# Reshaping a nanobody against a PBP superfamily domain

A phenylalanine on one of the target's helices offers a broad, greasy ring to an incoming binder, with charged side chains and a stretch of loop nearby. The target is a PBP superfamily domain-containing protein from Pseudomonadota, and the binder is a nanobody. Every structure and binding outcome described here was computed, and none was measured.

Target sequence: MSRVKSILYCILLLLAVGKAHANGHYEVVVHPDIHQETISVNVLRAIFSMRMKTWPNGHLIKVFVLPDDHPLHNDFAKEKLSVFPYQLRSTWDRLVFSGTGQAPFRVSSNEEMLKKIANTPGAIGYLETVYINDDLHVLKIK

Starting nanobody: DVQLVESGGGLVQPGGSLRLSCAASESISIYDYMAWYRQGPGEQRELVAVISDGGITKYADSVKGRFTISRDNAKNMVYLLMSNLRPEDTAVYYCNRQHDTPWGQGTQVTVSS

Here is the predicted structure of the unmutated complex.
Amino acid sequence: MSRVKSILYCILLLLAVGKAHANGHYEVVVHPDIHQETISVNVLRAIFSMRMKTWPNGHLIKVFVLPDDHPLHNDFAKEKLSVFPYQLRSTWDRLVFSGTGQAPFRVSSNEEMLKKIANTPGAIGYLETVYINDDLHVLKIK
Amino acid sequence: DVQLVESGGGLVQPGGSLRLSCAASESISIYDYMAWYRQGPGEQRELVAVISDGGITKYADSVKGRFTISRDNAKNMVYLLMSNLRPEDTAVYYCNRQHDTPWGQGTQVTVSS
């Protein structure tokens, strides 16, 4: 009797931790000079596939990504862009090796993403919510 | 910001070889791509060779089979081994991590008899 209640309590704790981690744990973030409040999924894909090069105000877009094997990058690619990380890499490889485009800048961590986005005009990336502060602007996906 | 310093250029006869070096002030292991560019007199800067972090390479058609790009992440170095040099390879050569860093001074390669 008590062992069953303890197992159920442990299962409920694991589910609660998992749910809290999954809900709103990261956001798309931009440098504060970007005044948009929202962005469509199609525009977001164009930006991260490096097909779109300028914001509506004409400023250059500076795209930052975490490493291909980083868990947050995997979540962002699958959940927001509806692609696997290797599909993004393949797209960037084609642009770079054909000489027709550029790849995103790579950062190594959430901390570096924060610093780069906050200090780079025109920058866009994604960041775990616990790292977001007033030096960044959150861009809502619609 | 990372600084990139090119070296190894010089005067060489047609058919000769040179090895260019690019020293980085910070670790290059986080850079997905490193590249060599060149700019001839009165020309636009052009891509010569690219190497990915995983070691996949691509070359401009004009240098395929003659040039080899490599990187040594442990030493923070990128190299361009140039063989069978031609007068049209005369240029200032630059390394860069594709649009992120200011251009360095470059290193002059002159191929002349």

Residues are numbered sequentially along each chain, not by an antibody scheme. All changes were made to the binder.

## Round 1: D32->Y

In CDR1, the binder's D32 formed salt bridges with the target's R89 and R106 and lay against R106. With D32->Y, the binder was predicted to hold the target less firmly. The variant had no reliable pose, though the starting interface may have depended on that charge pairing. The starting design was kept.

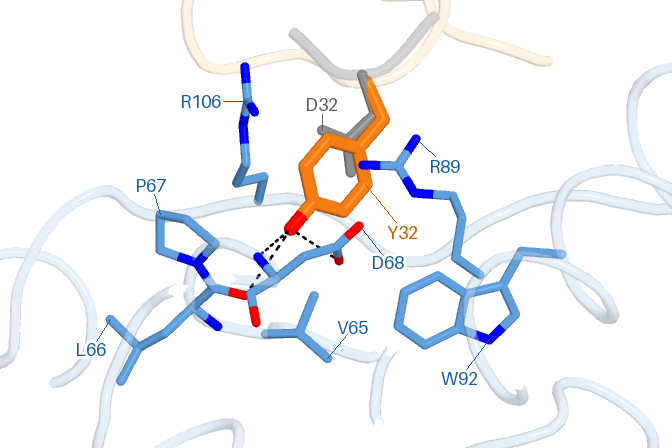
D32->Y near the target's R89, W92 and R106, with the old side chain gray, the new one orange and target residues blue. Throughout, dashed lines are the polar contacts of just the one model drawn; only those that persist from model to model count as bonds in the text.

## Round 2: I30->L + G54->R + Q98->S

The binder's I30 grazed the target's R106 and E112, G54 in CDR2 had no consistent partner, and Q98 in CDR3 rested on the target's V96. The triple variant was a stronger predicted binder than the starting design and became the best design so far.

L30 and S98 kept their predecessors' contacts, R54 lay against the target's R89 despite their like charges, and the framework residue L47 now reached the target's G99. The added contact surface may have helped, but no single change could be credited.

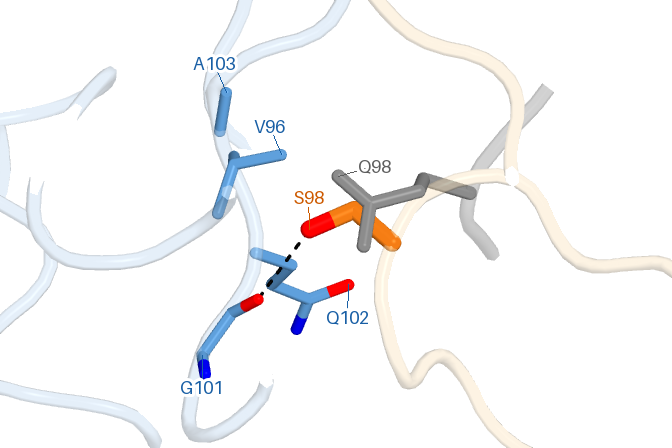
Q98->S beside the target's V96, Q102 and A103.

## Round 3: S29->E

The binder's S29, in CDR1, hydrogen-bonded through its backbone to the target's R106. After S29->E, predicted binding held about level. Glutamate made the same bond, so the side chain probably mattered little. The change was not kept.

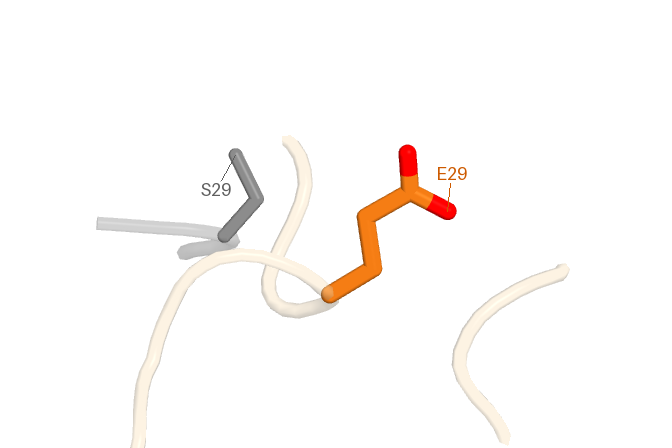
S29->E, with no target residue near enough to be drawn.

## Round 4: D32->P

The binder's D32 lay against the target's R89 and R106 and paired with their charges. With D32->P applied, modelled binding was reduced. Proline touched only R106, and it probably suffered from giving up the salt bridges with nothing in their place. Aspartate stayed.

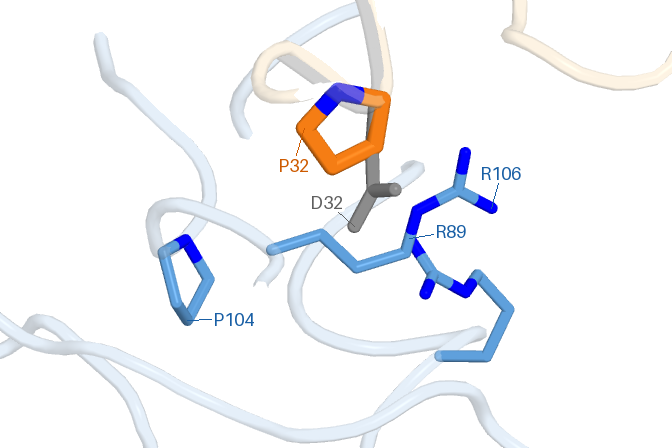
D32->P with the target's R89, P104 and R106.

## Round 5: L30->I + R54->D + K58->E

The binder's L30 brushed the target's R106 and E112, R54 lay against R89, and K58 in CDR2 rested on F97. For predicted binding, this combination was severely detrimental, and it was dropped.

No dependable pose emerged. Turning basic residues acidic could have put CDR2 at odds with the target's D93, but the damage could not be assigned to any one change.

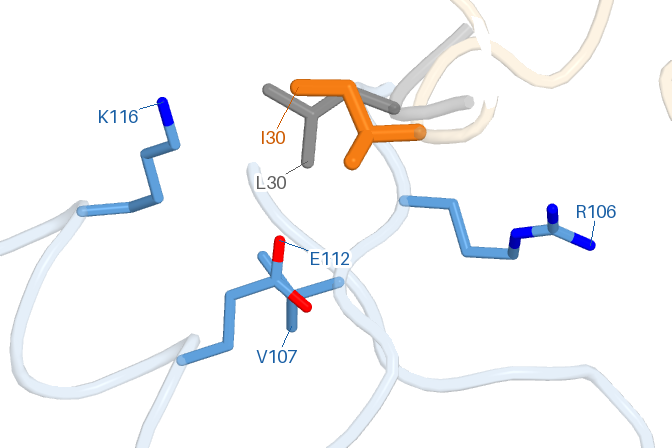
L30->I laid onto the earlier design's pose, near the target's R106, E112 and K116.

## Round 6: V50->Y

The binder's V50, in CDR2, sat against the target's hydrophobic V96 and F97. Carrying V50->Y, the binder was expected to bind far worse than the best design so far. The complex could not be placed with confidence, and the likeliest explanation was that tyrosine was too bulky for a space that valine fitted. Valine stayed.

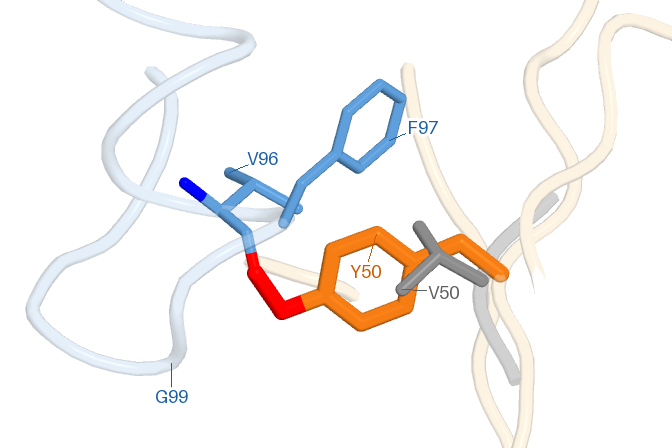
V50->Y facing the target's V96, F97 and G99.

## Round 7: R97->M

The binder's R97, in CDR3, leaned on the target's F105. With R97->M, the binder held the target about as firmly in the prediction. Methionine made no lasting contact, which suggested that the arginine's contact with F105 was dispensable. The change was not adopted.

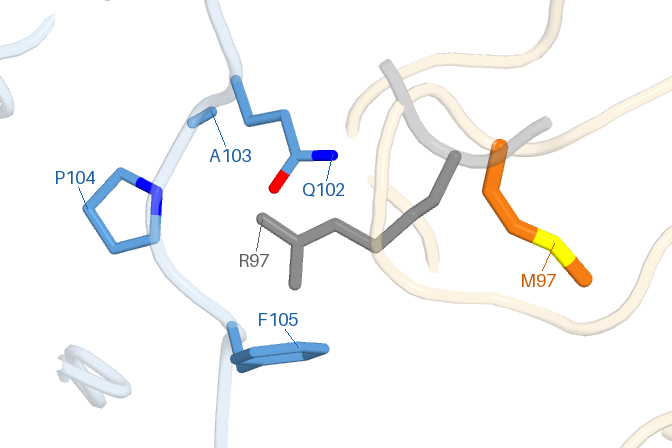
R97->M near the target's loop from Q102 to F105.

## Round 8: Y33->F + D53->I + S98->R

The binder's Y33, in CDR1, hydrogen-bonded to the target's R89 and D93 and touched D93, V96, F97 and A103. Its D53 formed a salt bridge with the target's R106, and its S98 rested on V96. This variant was a much weaker predicted binder than the best design so far and was discarded.

It had no trustworthy pose. The changes removed a hydroxyl, removed a charge pair and put a long side chain where a small one had sat, and any of these could have been responsible.

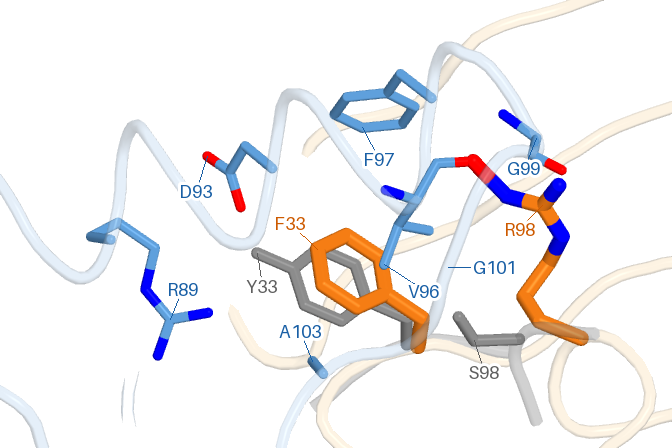
Y33->F and S98->R among the target's R89, D93, V96, F97 and A103.

## Round 9: H99->N + D100->E

In CDR3, the binder's H99 only skimmed the target's G101, while its D100 skimmed K62, Q102 and F105. With the pair of changes, computed binding improved, and both were carried forward.

The binder's N99 hydrogen-bonded to the backbone of the target's T100 and, through its own backbone, to Q102. The binder's E100 settled against Q102 and F105. An amide suits exposed backbone and glutamate reaches farther than aspartate, so the pair plausibly tightened a loose fit to this loop. Their separate shares were unknown.

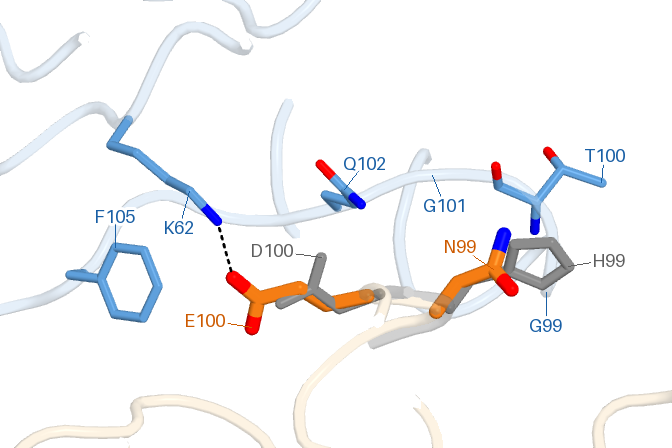
H99->N and D100->E along the target's T100, G101, Q102 and F105.

## Round 10: S52->T

The binder's S52, in CDR2, had no regular contact with the target. With S52->T applied, predicted binding was enhanced, and this became the best design so far.

Threonine rested on the target's F97, while the binder's Y33 and I56 lost their contacts with that ring. The extra methyl group probably gave a closer fit to F97 with little added bulk.

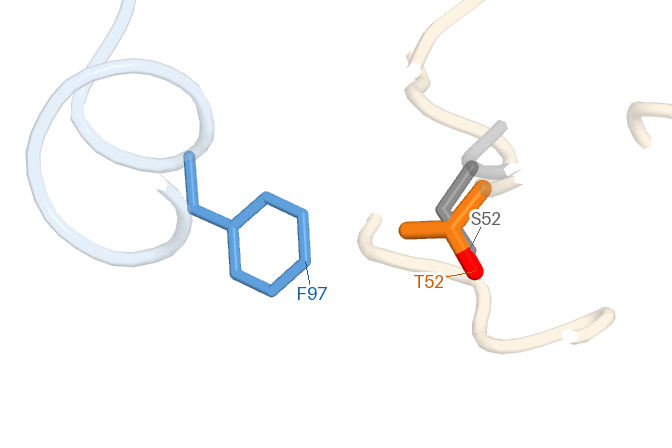
S52->T next to the target's F97.

## Round 11: Y33->W

The binder's Y33 hydrogen-bonded to the target's R89 and D93, including the D93 backbone, and lay against D93, V96 and A103. In the model, Y33->W was highly detrimental to binding, and tyrosine stayed.

Tryptophan touched the target's R89, W92, V96, A103 and P104 and still bonded to D93, but the bonds to R89 and the D93 backbone disappeared. The binder's D32 and R54 also stopped packing against R89. The wider ring apparently disturbed a polar network that its new contacts could not replace.

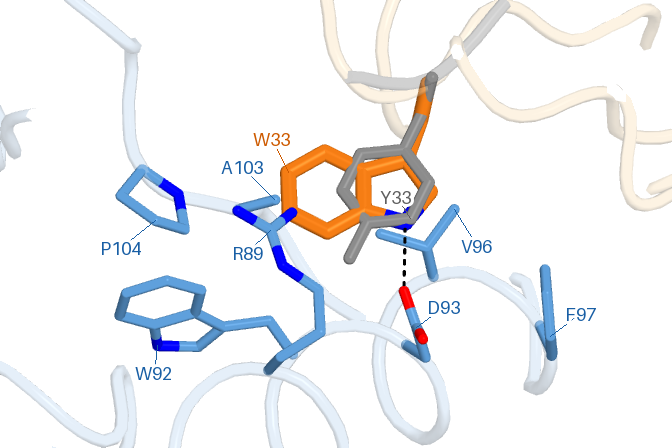
Y33->W among the target's R89, W92, D93, V96 and P104.

## Round 12: L30->F + Y33->D + E100->L

The binder's L30 made a backbone hydrogen bond to the target's R106, Y33 linked R89 and D93, and E100 lay on Q102 and F105. Carrying these changes, the binder was predicted to bind far worse than the best design so far, and they were dropped.

There was no reliable pose to inspect. Aspartate at position 33 was a natural suspect, since it removed the ring and brought negative charge toward the target's D93, but it was not tested alone.

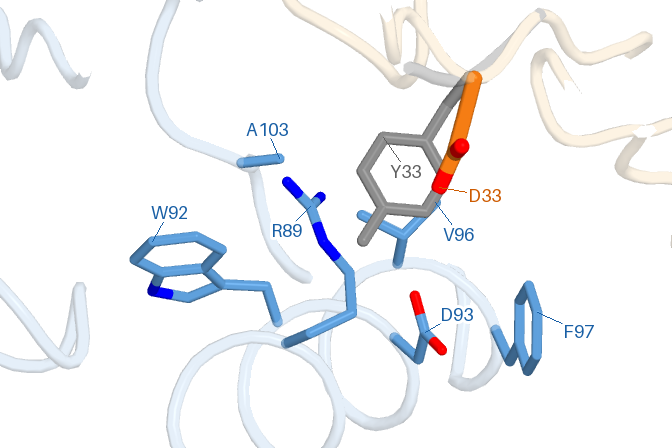
Y33->D laid onto the earlier design's pose, near the target's R89, D93, V96 and F97.

## Round 13: I56->K + R97->T

The binder's I56, in CDR2, lay at the fringe of the target's F97, and the binder's R97 leaned on F105. With both changes, the modelled binder held the target less firmly, and neither was kept.

K56 rested on F97, while T97 had no stable partner. The binder's S98 and N99 rearranged their bonding around the backbone of the target's A103. N99 gained contact with F105 but lost its bond to the target's T100, and the binder's E100 left Q102. This shift in CDR3 may have been the cost, since losing R97's contact with F105 had been tolerated in round 7.

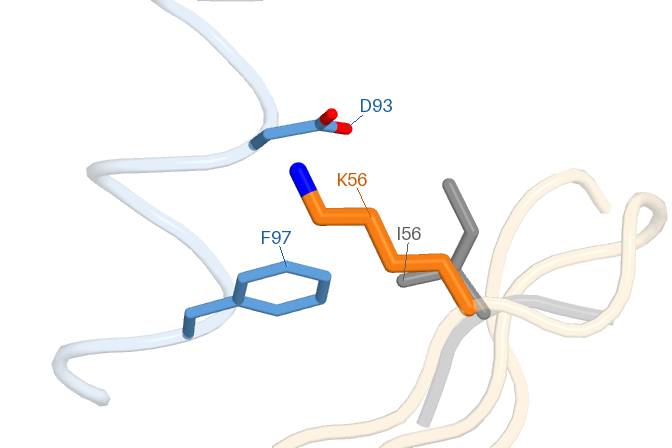
I56->K near the target's D93 and F97.

## Round 14: D32->Y

The binder's D32 still lay against the target's R89 and R106 in salt bridges. This time the D32->Y variant was essentially no different from the best design so far in predicted binding, and it was not kept.

Tyrosine spread across the target's V65, D68, R89, W92, P104 and R106 and hydrogen-bonded to D68. The binder's D53 gained a salt bridge with R89, Y33 regained F97, and R97 reached A103. Meanwhile, the binder's R54 left R89, S98 left V96, and N99 lost its bond to Q102. Gains and losses seemingly cancelled. The contrast with round 1 suggested that the changes accumulated since then let the interface absorb this one.

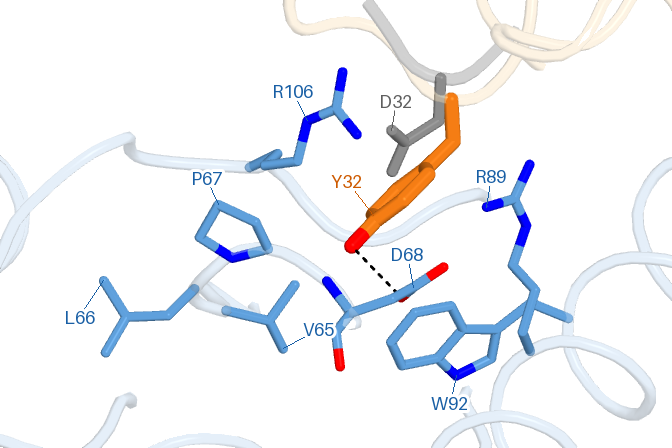
D32->Y with the target's V65, D68, R89, W92 and R106.

## Round 15: I56->K

The binder's I56 made only glancing contact with the target's F97. With I56->K alone, predicted binding held, and isoleucine was retained.

Lysine lay on F97 and the binder's Y33 regained contact with the ring, to no clear benefit. This pointed to R97->T, alone or in combination, as the likely source of the loss in round 13.

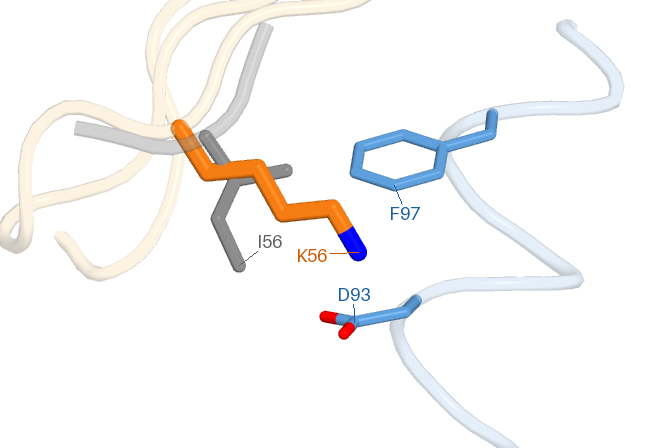
I56->K beside the target's D93 and F97.

## Round 16: K58->R

The binder's K58 rested on the target's F97. With K58->R applied, computed binding was maintained. Arginine made the same contact, so either long, basic side chain appeared to serve. Lysine stayed.

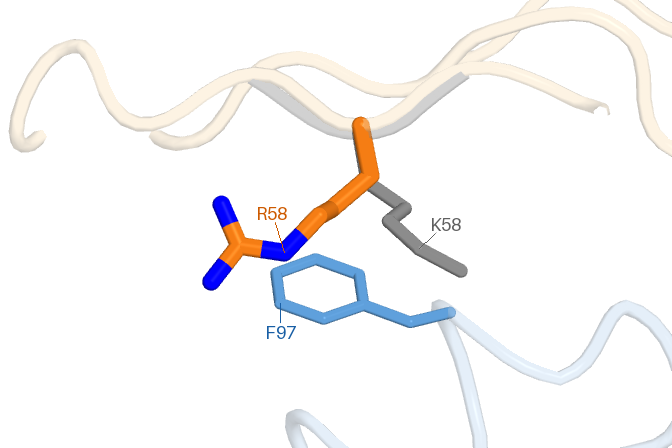
K58->R against the target's F97.

## The final design

The best design overall came from round 10 and carried I30->L + S52->T + G54->R + Q98->S + H99->N + D100->E. It was predicted to bind far better than the starting nanobody, with a confidently modelled interface.

Final nanobody: DVQLVESGGGLVQPGGSLRLSCAASESISLYDYMAWYRQGPGEQRELVAVITDRGITKYADSVKGRFTISRDNAKNMVYLLMSNLRPEDTAVYYCNRSNETPWGQGTQVTVSS

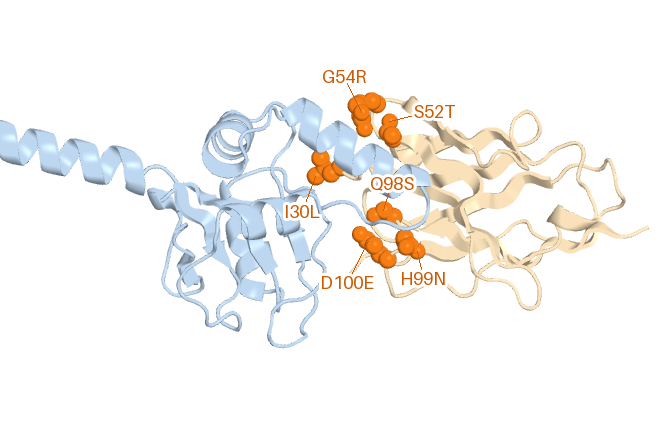
The whole final complex, with the target pale blue, the binder pale orange and side chains that differ from the start as orange spheres.

## What the target wants from a binder

The predictions favored compact side chains against the target's F97, with valine at binder position 50 and threonine at 52, flanked by L47 and a lysine or arginine at 58. Tyrosine at 50 was heavily penalized.

At the target's R89 and D93, they favored tyrosine at binder position 33, which combined hydrogen bonding with packing on V96 and A103. Every variant that replaced it fared far worse, although only tryptophan was tested alone. The binder's D32 paired with R89 and R106, D53 with R106, and R54 with D93 in the final model. Position 32 accepted tyrosine only in the improved design, and proline was disfavored. Making positions 54 and 58 acidic, tried only within a larger set of changes, also scored poorly.

Along the target's loop from T100 to F105, the predictions favored polar CDR3 residues, with the binder's S98 and N99 bonding to the backbone and E100 lying on Q102 and F105. Binder positions 29, 56 and 97 each tolerated a substitution without gain, though threonine at 97 remained suspect. Additional contacts did not by themselves improve predicted binding, and they were most costly when they came at the expense of the hydrogen bonds around the binder's Y33.